A helical minibinder against a Microbacterium DUF3168 protein

A phenylalanine perched on a loop was the most distinctive residue of this site, on a DUF3168 domain-containing protein from an unclassified Microbacterium. Beside it lay a short helix and strands mixing valines and tyrosines with charged side chains. All structures and outcomes here came from computation, not from experiment.

Target sequence, possibly a single domain: MLRAHIDAAKALAAGHEYIDPGDVYEVFRDSGATAVAGNYLVLTVTIRGYAGERNTAPEDVAGDYSVEVKWRVVTVDAGGLVDLVDALRTQFVGQRLEVAGRACSPFTSDMDEARHDSNARLFYQDIYFETVSSRSA

Starting binder: SRTYNVSSDEAIEKAFDEIIAEVDANGGRPTPEQVAEYKRVLEAAEARGMGRIAFFLRFLIEEWEEMEREEEEAQ

Predicted starting complex, target first:
Amino acid sequence: MLRAHIDAAKALAAGHEYIDPGDVYEVFRDSGATAVAGNYLVLTVTIRGYAGERNTAPEDVAGDYSVEVKWRVVTVDAGGLVDLVDALRTQFVGQRLEVAGRACSPFTSDMDEARHDSNARLFYQDIYFETVSSRSA
Amino acid sequence: SRTYNVSSDEAIEKAFDEIIAEVDANGGRPTPEQVAEYKRVLEAAEARGMGRIAFFLRFLIEEWEEMEREEEEAQ
Repeated sequence: MLRAHIDAAKALAAGHEYIDPGDVYEVFRDSGATAVAGNYLVLTVTIRGYAGERNTAPEDVAGDYSVEVKWRVVTVDAGGLVDLVDALRTQFVGQRLEVAGRACSPFTSDMDEARHDSNARLFYQDIYFETVSSRSA
Repeated sequence: SRTYNVSSDEAIEKAFDEIIAEVDANGGRPTPEQVAEYKRVLEAAEARGMGRIAFFLRFLIEEWEEMEREEEEAQ
């Protein structure tokens, strides 16, 4: 279930010409991100249920999951940061994940402020895309 | 619980790779004891000016701690 949402999020992002799948890393899987000399993106997908699939207050959203697709966009300059964040918003806002057996609502987005880490000499911004993933009938 | 060698830049680079491999083998969820050790490696990397490793490791630790906090609050 989680793997399918991760793979779908990567596929959706890769639809934009600015986003090279080779620059996309998964936060809990890939050590190679620290070796990248240029820009990269780090993906975290979190699925939140109502205390799991079967919670004790089912009358609001039974069998639905809140899915957060978080991207940390990391660049060597501020212009690249803006370009990649805009690219992710283009691919996600109002779009749906394609996950077998799930019906996903159109994404909404939120983001933190862009930041500069002077010690690492990197610019970065965290951007969040939210959807509800429901069982297909 | 494993402890990592932080006595040199090379040791810290190796420690970082091994941390990532350990977490990946563990399904992406380190224990609080492991996170405490990873913070020690982070501090060593920061002290040596190893900015890219420190940046990425700090992000990972923040993500792990946030997930733990959210799970506790949901219960």

The binder began with Phe55, Phe56 and Phe59 of its third helix against the target's strands, while its first helix met the target around Ser31. Every swap was made in the binder, and each mutant was compared with the reference, the best design up to that point.

1. Proline in place of Asp17, methionine in place of Ile20 and arginine in place of Glu66 gave a large predicted gain. Where isoleucine had met only the target's Ser31, the longer methionine spread along Phe28, Arg29, Asp30 and Ser31. Arg66 formed a new salt bridge with target Glu68, despite nearby Arg48 and Lys70, while position 17 still only grazed Ser31. The added reach at 20 and 66 plausibly helped, and all three swaps entered the reference.

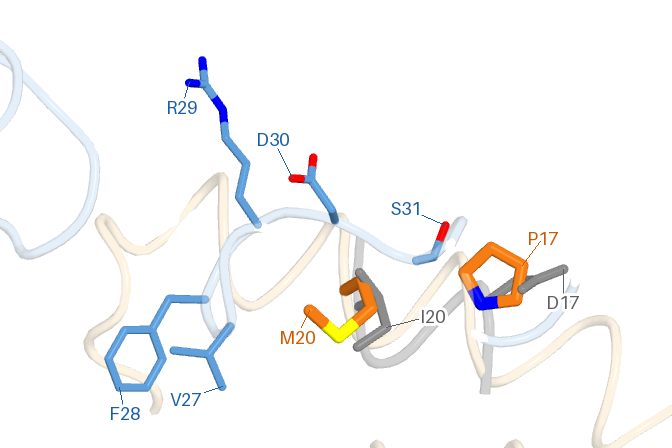
Methionine for Ile20 and proline for Asp17 near target Phe28 to Ser31, with old side chains gray, new ones orange and target residues blue. In every panel, a dashed line is a polar contact in that particular model; the text follows the consensus of the predictions, so the two can differ.

2. Glutamate in place of Asp24, alanine in place of Ile53 and isoleucine in place of Glu71 were computed to be unfavorable. Glu24 kept the charge but lost aspartate's salt bridge to target Arg29 and its hydrogen bonding to target Asn55. Ala53 hardly reached the target's Thr34, and Ile71 could not replace the salt bridge to its Arg54.

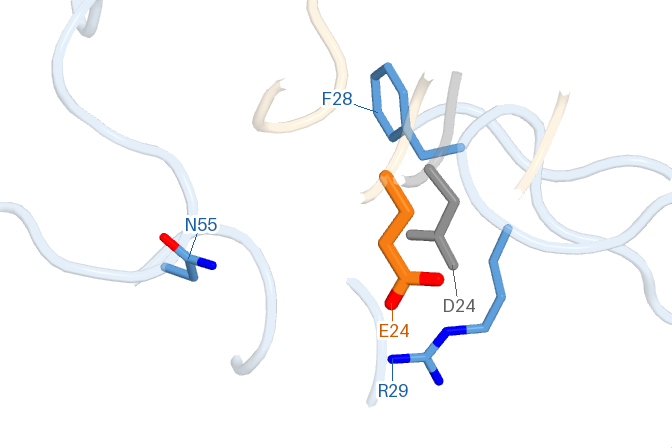
Glutamate for Asp24, with target Phe28, Arg29 and Asn55.

3. With methionine in place of Arg52, serine in place of Phe55 and tryptophan in place of Met67, the predicted loss was large. No reliable binding arrangement emerged. Arg52 had hydrogen-bonded to the backbone of target Val36, and Phe55 had nestled among target Arg72, Val74, Asp117, Ala120, Leu122 and Tyr124. Serine would leave that largely greasy patch uncovered, a likely contributor.

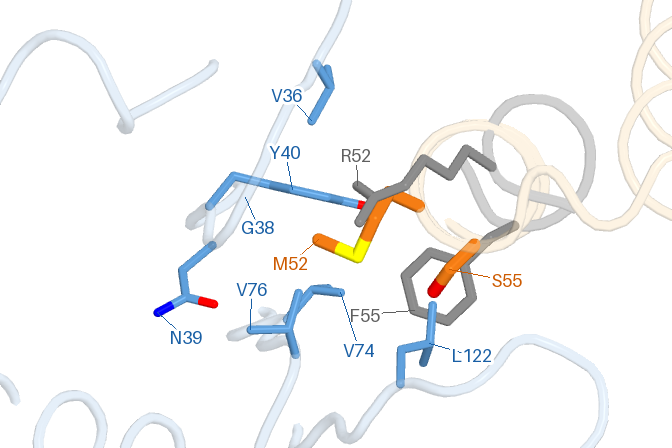
Methionine for Arg52 and serine for Phe55, near target Val36, Val74 and Leu122.

4. Tyrosine in place of Glu68 and aspartate in place of Glu70 were predicted to be very harmful. The binder's Glu68 had paired with target Arg54, whereas tyrosine found no lasting partner. Asp70 gained a salt bridge to target Arg48, but the first helix lost contacts with target Phe28 and Arg29, so the damage may have spread beyond the swapped positions.

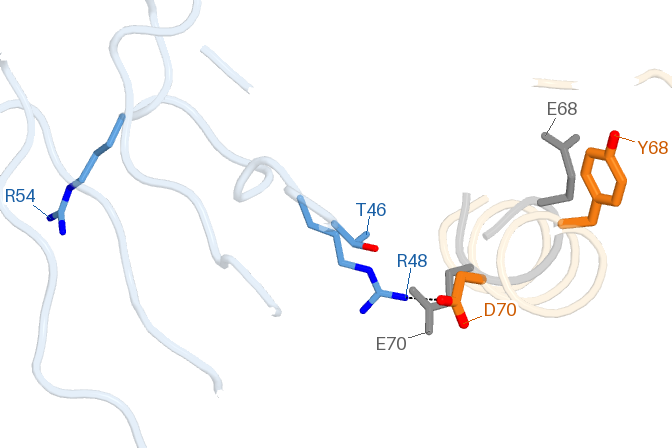
Aspartate for Glu70 and tyrosine for Glu68, with target Thr46, Arg48 and Arg54.

5. Isoleucine in place of Met20, tryptophan in place of Leu60 and phenylalanine in place of Met67 produced a predicted loss. Trp60 added contact with target Val27, including a backbone hydrogen bond. However, Ile20 retained only Arg29 of the target loop, and Phe67 gave up target Phe28 and Arg54. Flexible methionines may have followed this surface better than branched or rigid replacements.

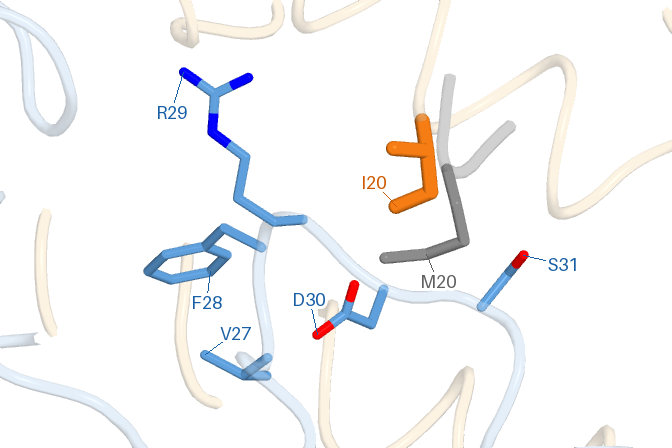
Isoleucine for Met20, beside target Val27 to Ser31.

6. Serine in place of Asp24, aspartate in place of Gly27 and proline in place of Arg29 were computed to be unfavorable. Ser24 hydrogen-bonded to the backbone of target Arg29 but could not pair with its charge. The binder's loop also let go, losing Gly27's backbone bond to target Arg54 and its own arginine's bonds to target Ala51 and Gly52. Removing that arginine from beside Arg54 ended a like-charge encounter, apparently without compensating.

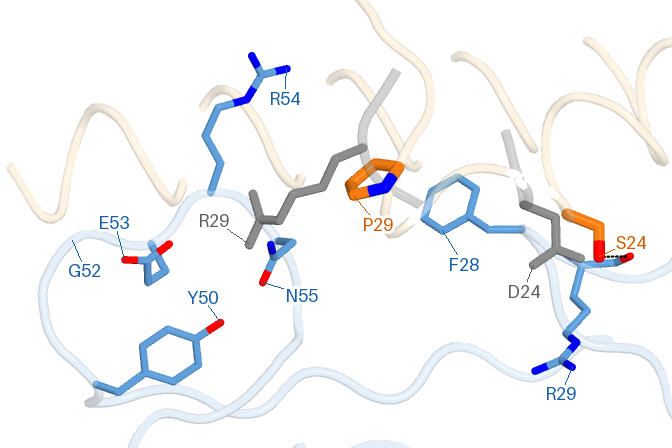
Serine for Asp24 and proline for Arg29, near target Phe28, Arg29, Gly52 and Arg54.

7. Asparagine in place of Phe16, tyrosine in place of Asp24 and aspartate in place of Glu70 were predicted to be harmful. Asn16 offered a hydrogen bond to target Thr34 where the ring had covered both Ser31 and Thr34. Tyr24 lay against target Arg29, Asn55 and Thr56 without aspartate's polar bonds. Asp70 had no stable partner this time.

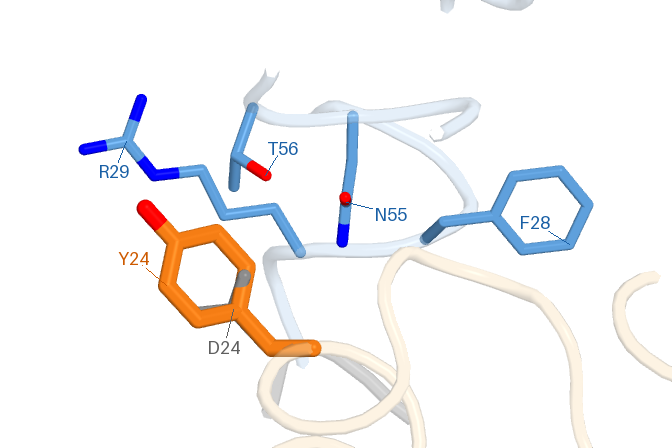
Tyrosine for Asp24, with target Arg29, Asn55 and Thr56.

8. A mutant with asparagine in place of Gly49 and serine in place of Phe59 suffered a large predicted loss. Position 49 had scarcely engaged the target, but Phe59 had rested on its Val27, Val42, Lys70 and Arg72. Serine managed only a hydrogen bond to Arg72, which binder Glu62 now also engaged through a salt bridge. These polar links seemed poor substitutes for a ring covering valines and the hydrocarbon stems of basic residues.

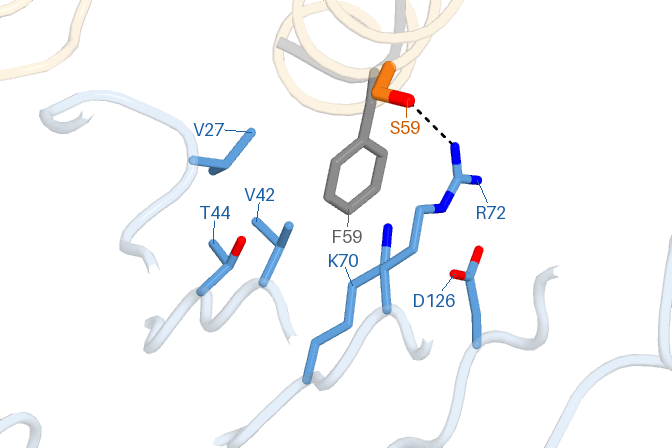
Serine for Phe59, among target Val27, Val42, Lys70 and Arg72.

9. Threonine in place of Pro17, isoleucine in place of Phe59 and histidine in place of Arg66 were computed to be strongly unfavorable. The model could not place the binder with confidence, leaving no new contacts to read. Isoleucine is hydrophobic but lacks a ring's broad face, and the shorter, mostly neutral histidine would be a poor partner for target Glu68. Either could have mattered.

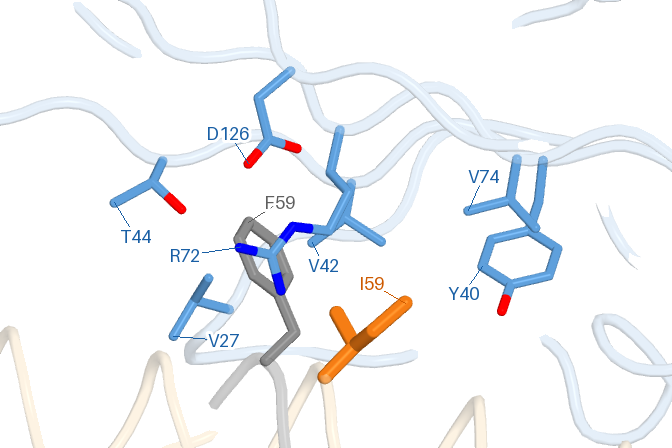
Isoleucine for Phe59, near target Val27, Val42 and Arg72.

10. Phenylalanine in place of Pro17, glutamine in place of Phe59 and serine in place of Glu71 also brought a large predicted loss. Gln59 hydrogen-bonded to target Tyr40 and Arg72 but abandoned Val27 and Val42, while Ser71 lost the salt bridge to target Arg54. The binder shifted, with Phe17 meeting target Ala33 and Phe16 moving from the target's short helix to its Val36.

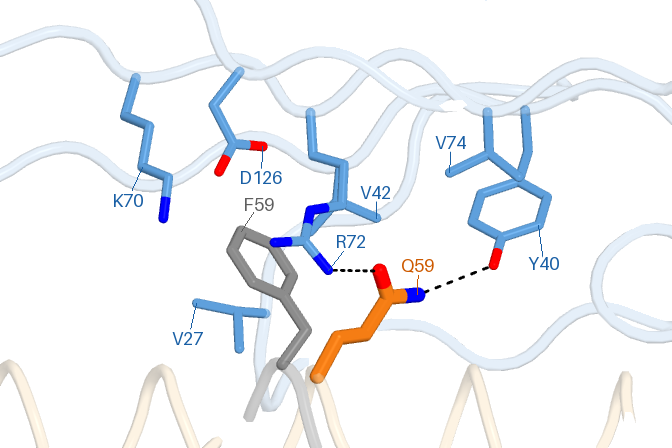
Glutamine for Phe59, with target Val27, Tyr40, Val42 and Arg72.

11. Asparagine in place of Met20, asparagine in place of Phe55 and valine in place of Leu60 were predicted to be severely harmful. No trustworthy complex resulted. Met20 and Leu60 had both leaned on target Phe28, and Phe55 on the patch around target Val74 and Leu122. The swaps presumably stripped too much nonpolar surface from both areas at once.

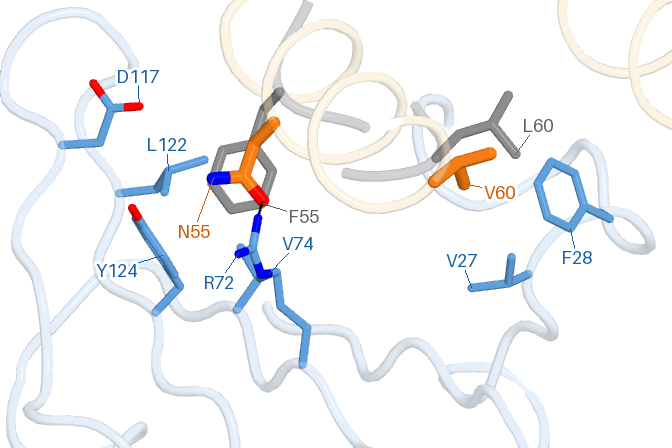
Asparagine for Phe55 and valine for Leu60, near target Phe28, Val74, Leu122 and Tyr124.

12. For asparagine in place of Glu46, valine in place of Ile53 and lysine in place of Arg66, the predicted loss was large. Lysine kept the salt bridge to target Glu68, Asn46 merely brushed target Asn119, and valine drew back from target Thr34. Elsewhere, binder Val23 and Asp24 lost their hold on target Phe28 and Arg29. The modest local changes did not explain so steep a decline.

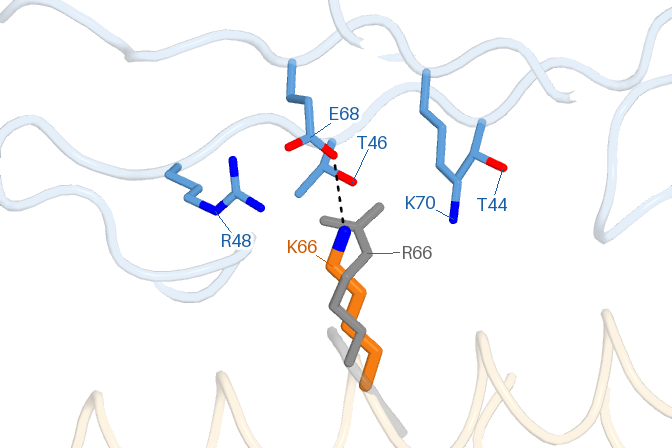
Lysine for Arg66, with target Arg48, Glu68 and Lys70.

13. Aspartate in place of Pro17, asparagine in place of Asp24 and tyrosine in place of Phe59 were computed to be unfavorable. Tyr59 stayed against target Val42 and Arg72 and hydrogen-bonded to Lys70, though it left Val27. Neutral Asn24 lost the links to target Arg29 and Asn55, and Asp17 only skimmed target Ala33. The whole binder moved, so the tyrosine could not be judged separately.

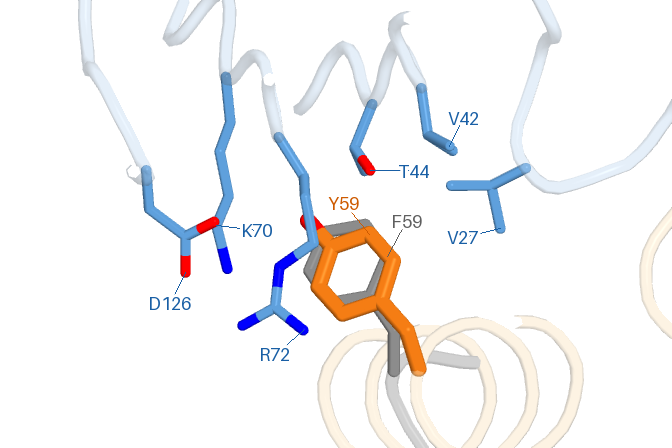
Tyrosine for Phe59, among target Val27, Val42, Lys70 and Arg72.

14. Glutamine in place of Gly27 and aspartate in place of Glu71 were computed to be favorable. Glutamate had paired with target Arg54 alone, whereas aspartate engaged Arg48 as well, and binder Arg66 no longer crowded Arg48. This better charge matching may have outweighed losing Gly27's backbone bond to Arg54 and Asp24's salt bridge to target Arg29. Gln27 made no persistent contact here. Both swaps joined the reference.

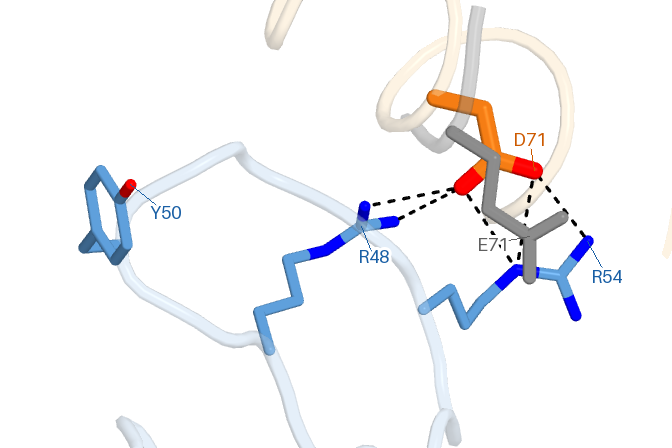
Aspartate for Glu71, with target Arg48, Tyr50 and Arg54.

15. Serine in place of Asp24 and serine in place of Glu46 gave a large predicted loss. Even without its salt bridge, Asp24 had lain against target Arg29 and made a backbone hydrogen bond with Phe28. Serine only grazed them, and binder Met20 slipped off target Asp30. Position 46 had no regular partner either way, which pointed toward position 24 without proving it responsible.

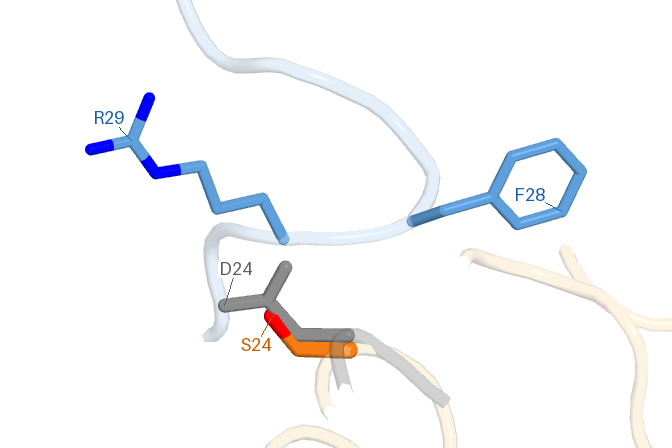
Serine for Asp24, beside target Phe28 and Arg29.

16. Glutamine in place of Phe56, tyrosine in place of Phe59 and asparagine in place of Glu63 were predicted to be helpful. Gln56 gave up target Val27 and Val42 but kept Ala33 and Thr34 and added a hydrogen bond to Tyr40. Tyr59 preserved the old ring's contacts, including those valines. Asn63 lost the salt bridge to target Lys70 while retaining Phe28 and the hydrogen bond to Thr44. A polar residue thus seemed to suit position 56 while a ring remained at 59. This mutant became the reference.

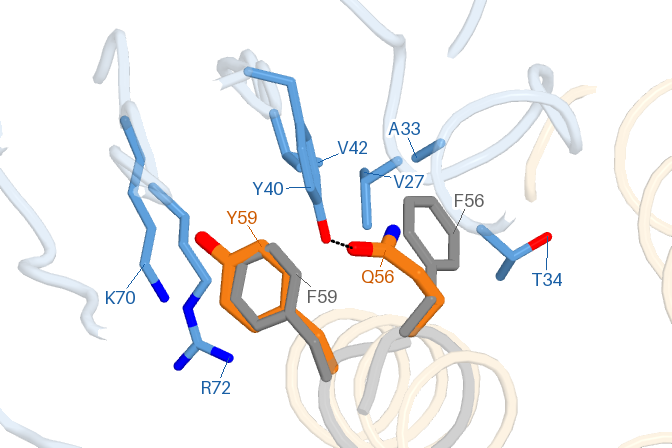
Tyrosine for Phe59 and glutamine for Phe56, near target Val27, Thr34, Tyr40, Val42 and Arg72.

17. Isoleucine in place of Leu60 and methionine in place of Glu70 led to a predicted loss. Ile60 still touched target Phe28, but Met70 exchanged a salt bridge with target Arg48 for uncharged contact with Thr46 and Arg48. Binder Gln56 also lost its bond to target Tyr40, and Ile53 left target Thr34, hinting that the helix sat slightly differently.

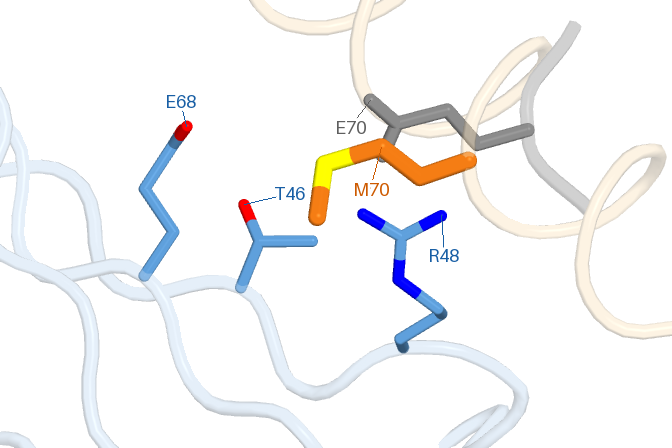
Methionine for Glu70, with target Thr46, Arg48 and Glu68.

18. Asparagine in place of Gln56 and lysine in place of Arg66 were computed to be unfavorable. The shorter amide still hydrogen-bonded to target Tyr40 but no longer lay against Ala33 or Tyr40, and binder Arg52 left target Thr34. Lysine kept the salt bridge to target Glu68 and avoided nearby positive charges. Thinner packing around position 56 was therefore the more visible cost, although the swaps were not separated.

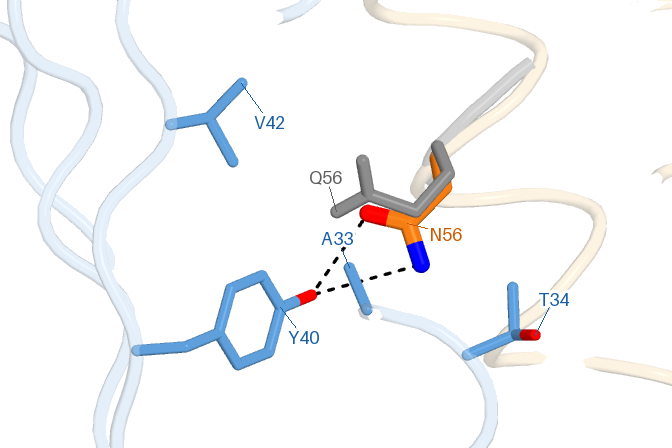
Asparagine for Gln56, with target Ala33, Thr34, Tyr40 and Val42.

Mutant 16 was the best overall, with a confidently modelled interface and a large predicted gain over the start. It carried Pro17, Met20, Gln27, Gln56, Tyr59, Asn63, Arg66 and Asp71. In its final model Gln27 touched target Glu53, and Asp71's salt bridges were not evident.

Final binder: SRTYNVSSDEAIEKAFPEIMAEVDANQGRPTPEQVAEYKRVLEAAEARGMGRIAFQLRYLIENWERMEREDEEAQ

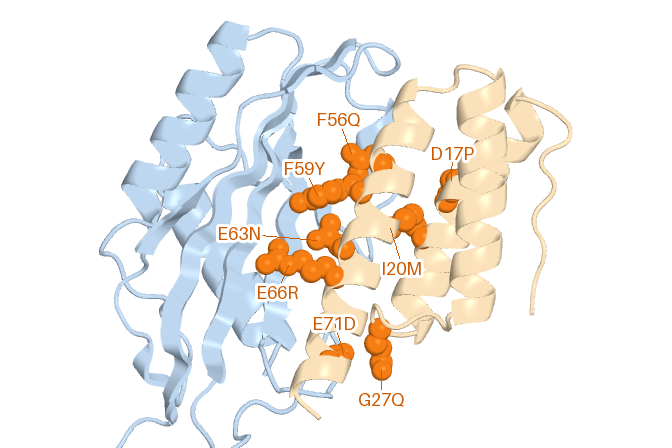
The final complex, with the target pale blue, the binder pale orange and side chains differing from the start as orange spheres.

Since swaps always came in groups, the preferences at individual positions remained inferences. The predictions favored aromatic rings on the target's strands: binder Phe55 by target Val74, Leu122 and Tyr124, and phenylalanine or tyrosine at 59 over target Val27, Val42, Lys70 and Arg72. Around target Phe28 they favored the binder's Met20, Val23, Leu60 and Met67, with Asp24 beside target Arg29 and binder Phe16 and Ile53 against target Thr34.

At the margins, the predictions favored polar groups of suitable reach: Arg52 toward the backbone of target Val36, Gln56 toward target Tyr40, Asn63 toward target Thr44 and Arg66 toward target Glu68. Acidic residues at binder positions 68, 70 and 71 suited the target's Arg48 and Arg54. The changes to avoid, on these predictions, were removing the ring at 55 or 59, replacing Asp24, shortening Met20 or Ile53, and neutralizing those acids. Even conservative swaps, such as lysine at 66 or isoleucine at 60, appeared only in mutants with predicted losses.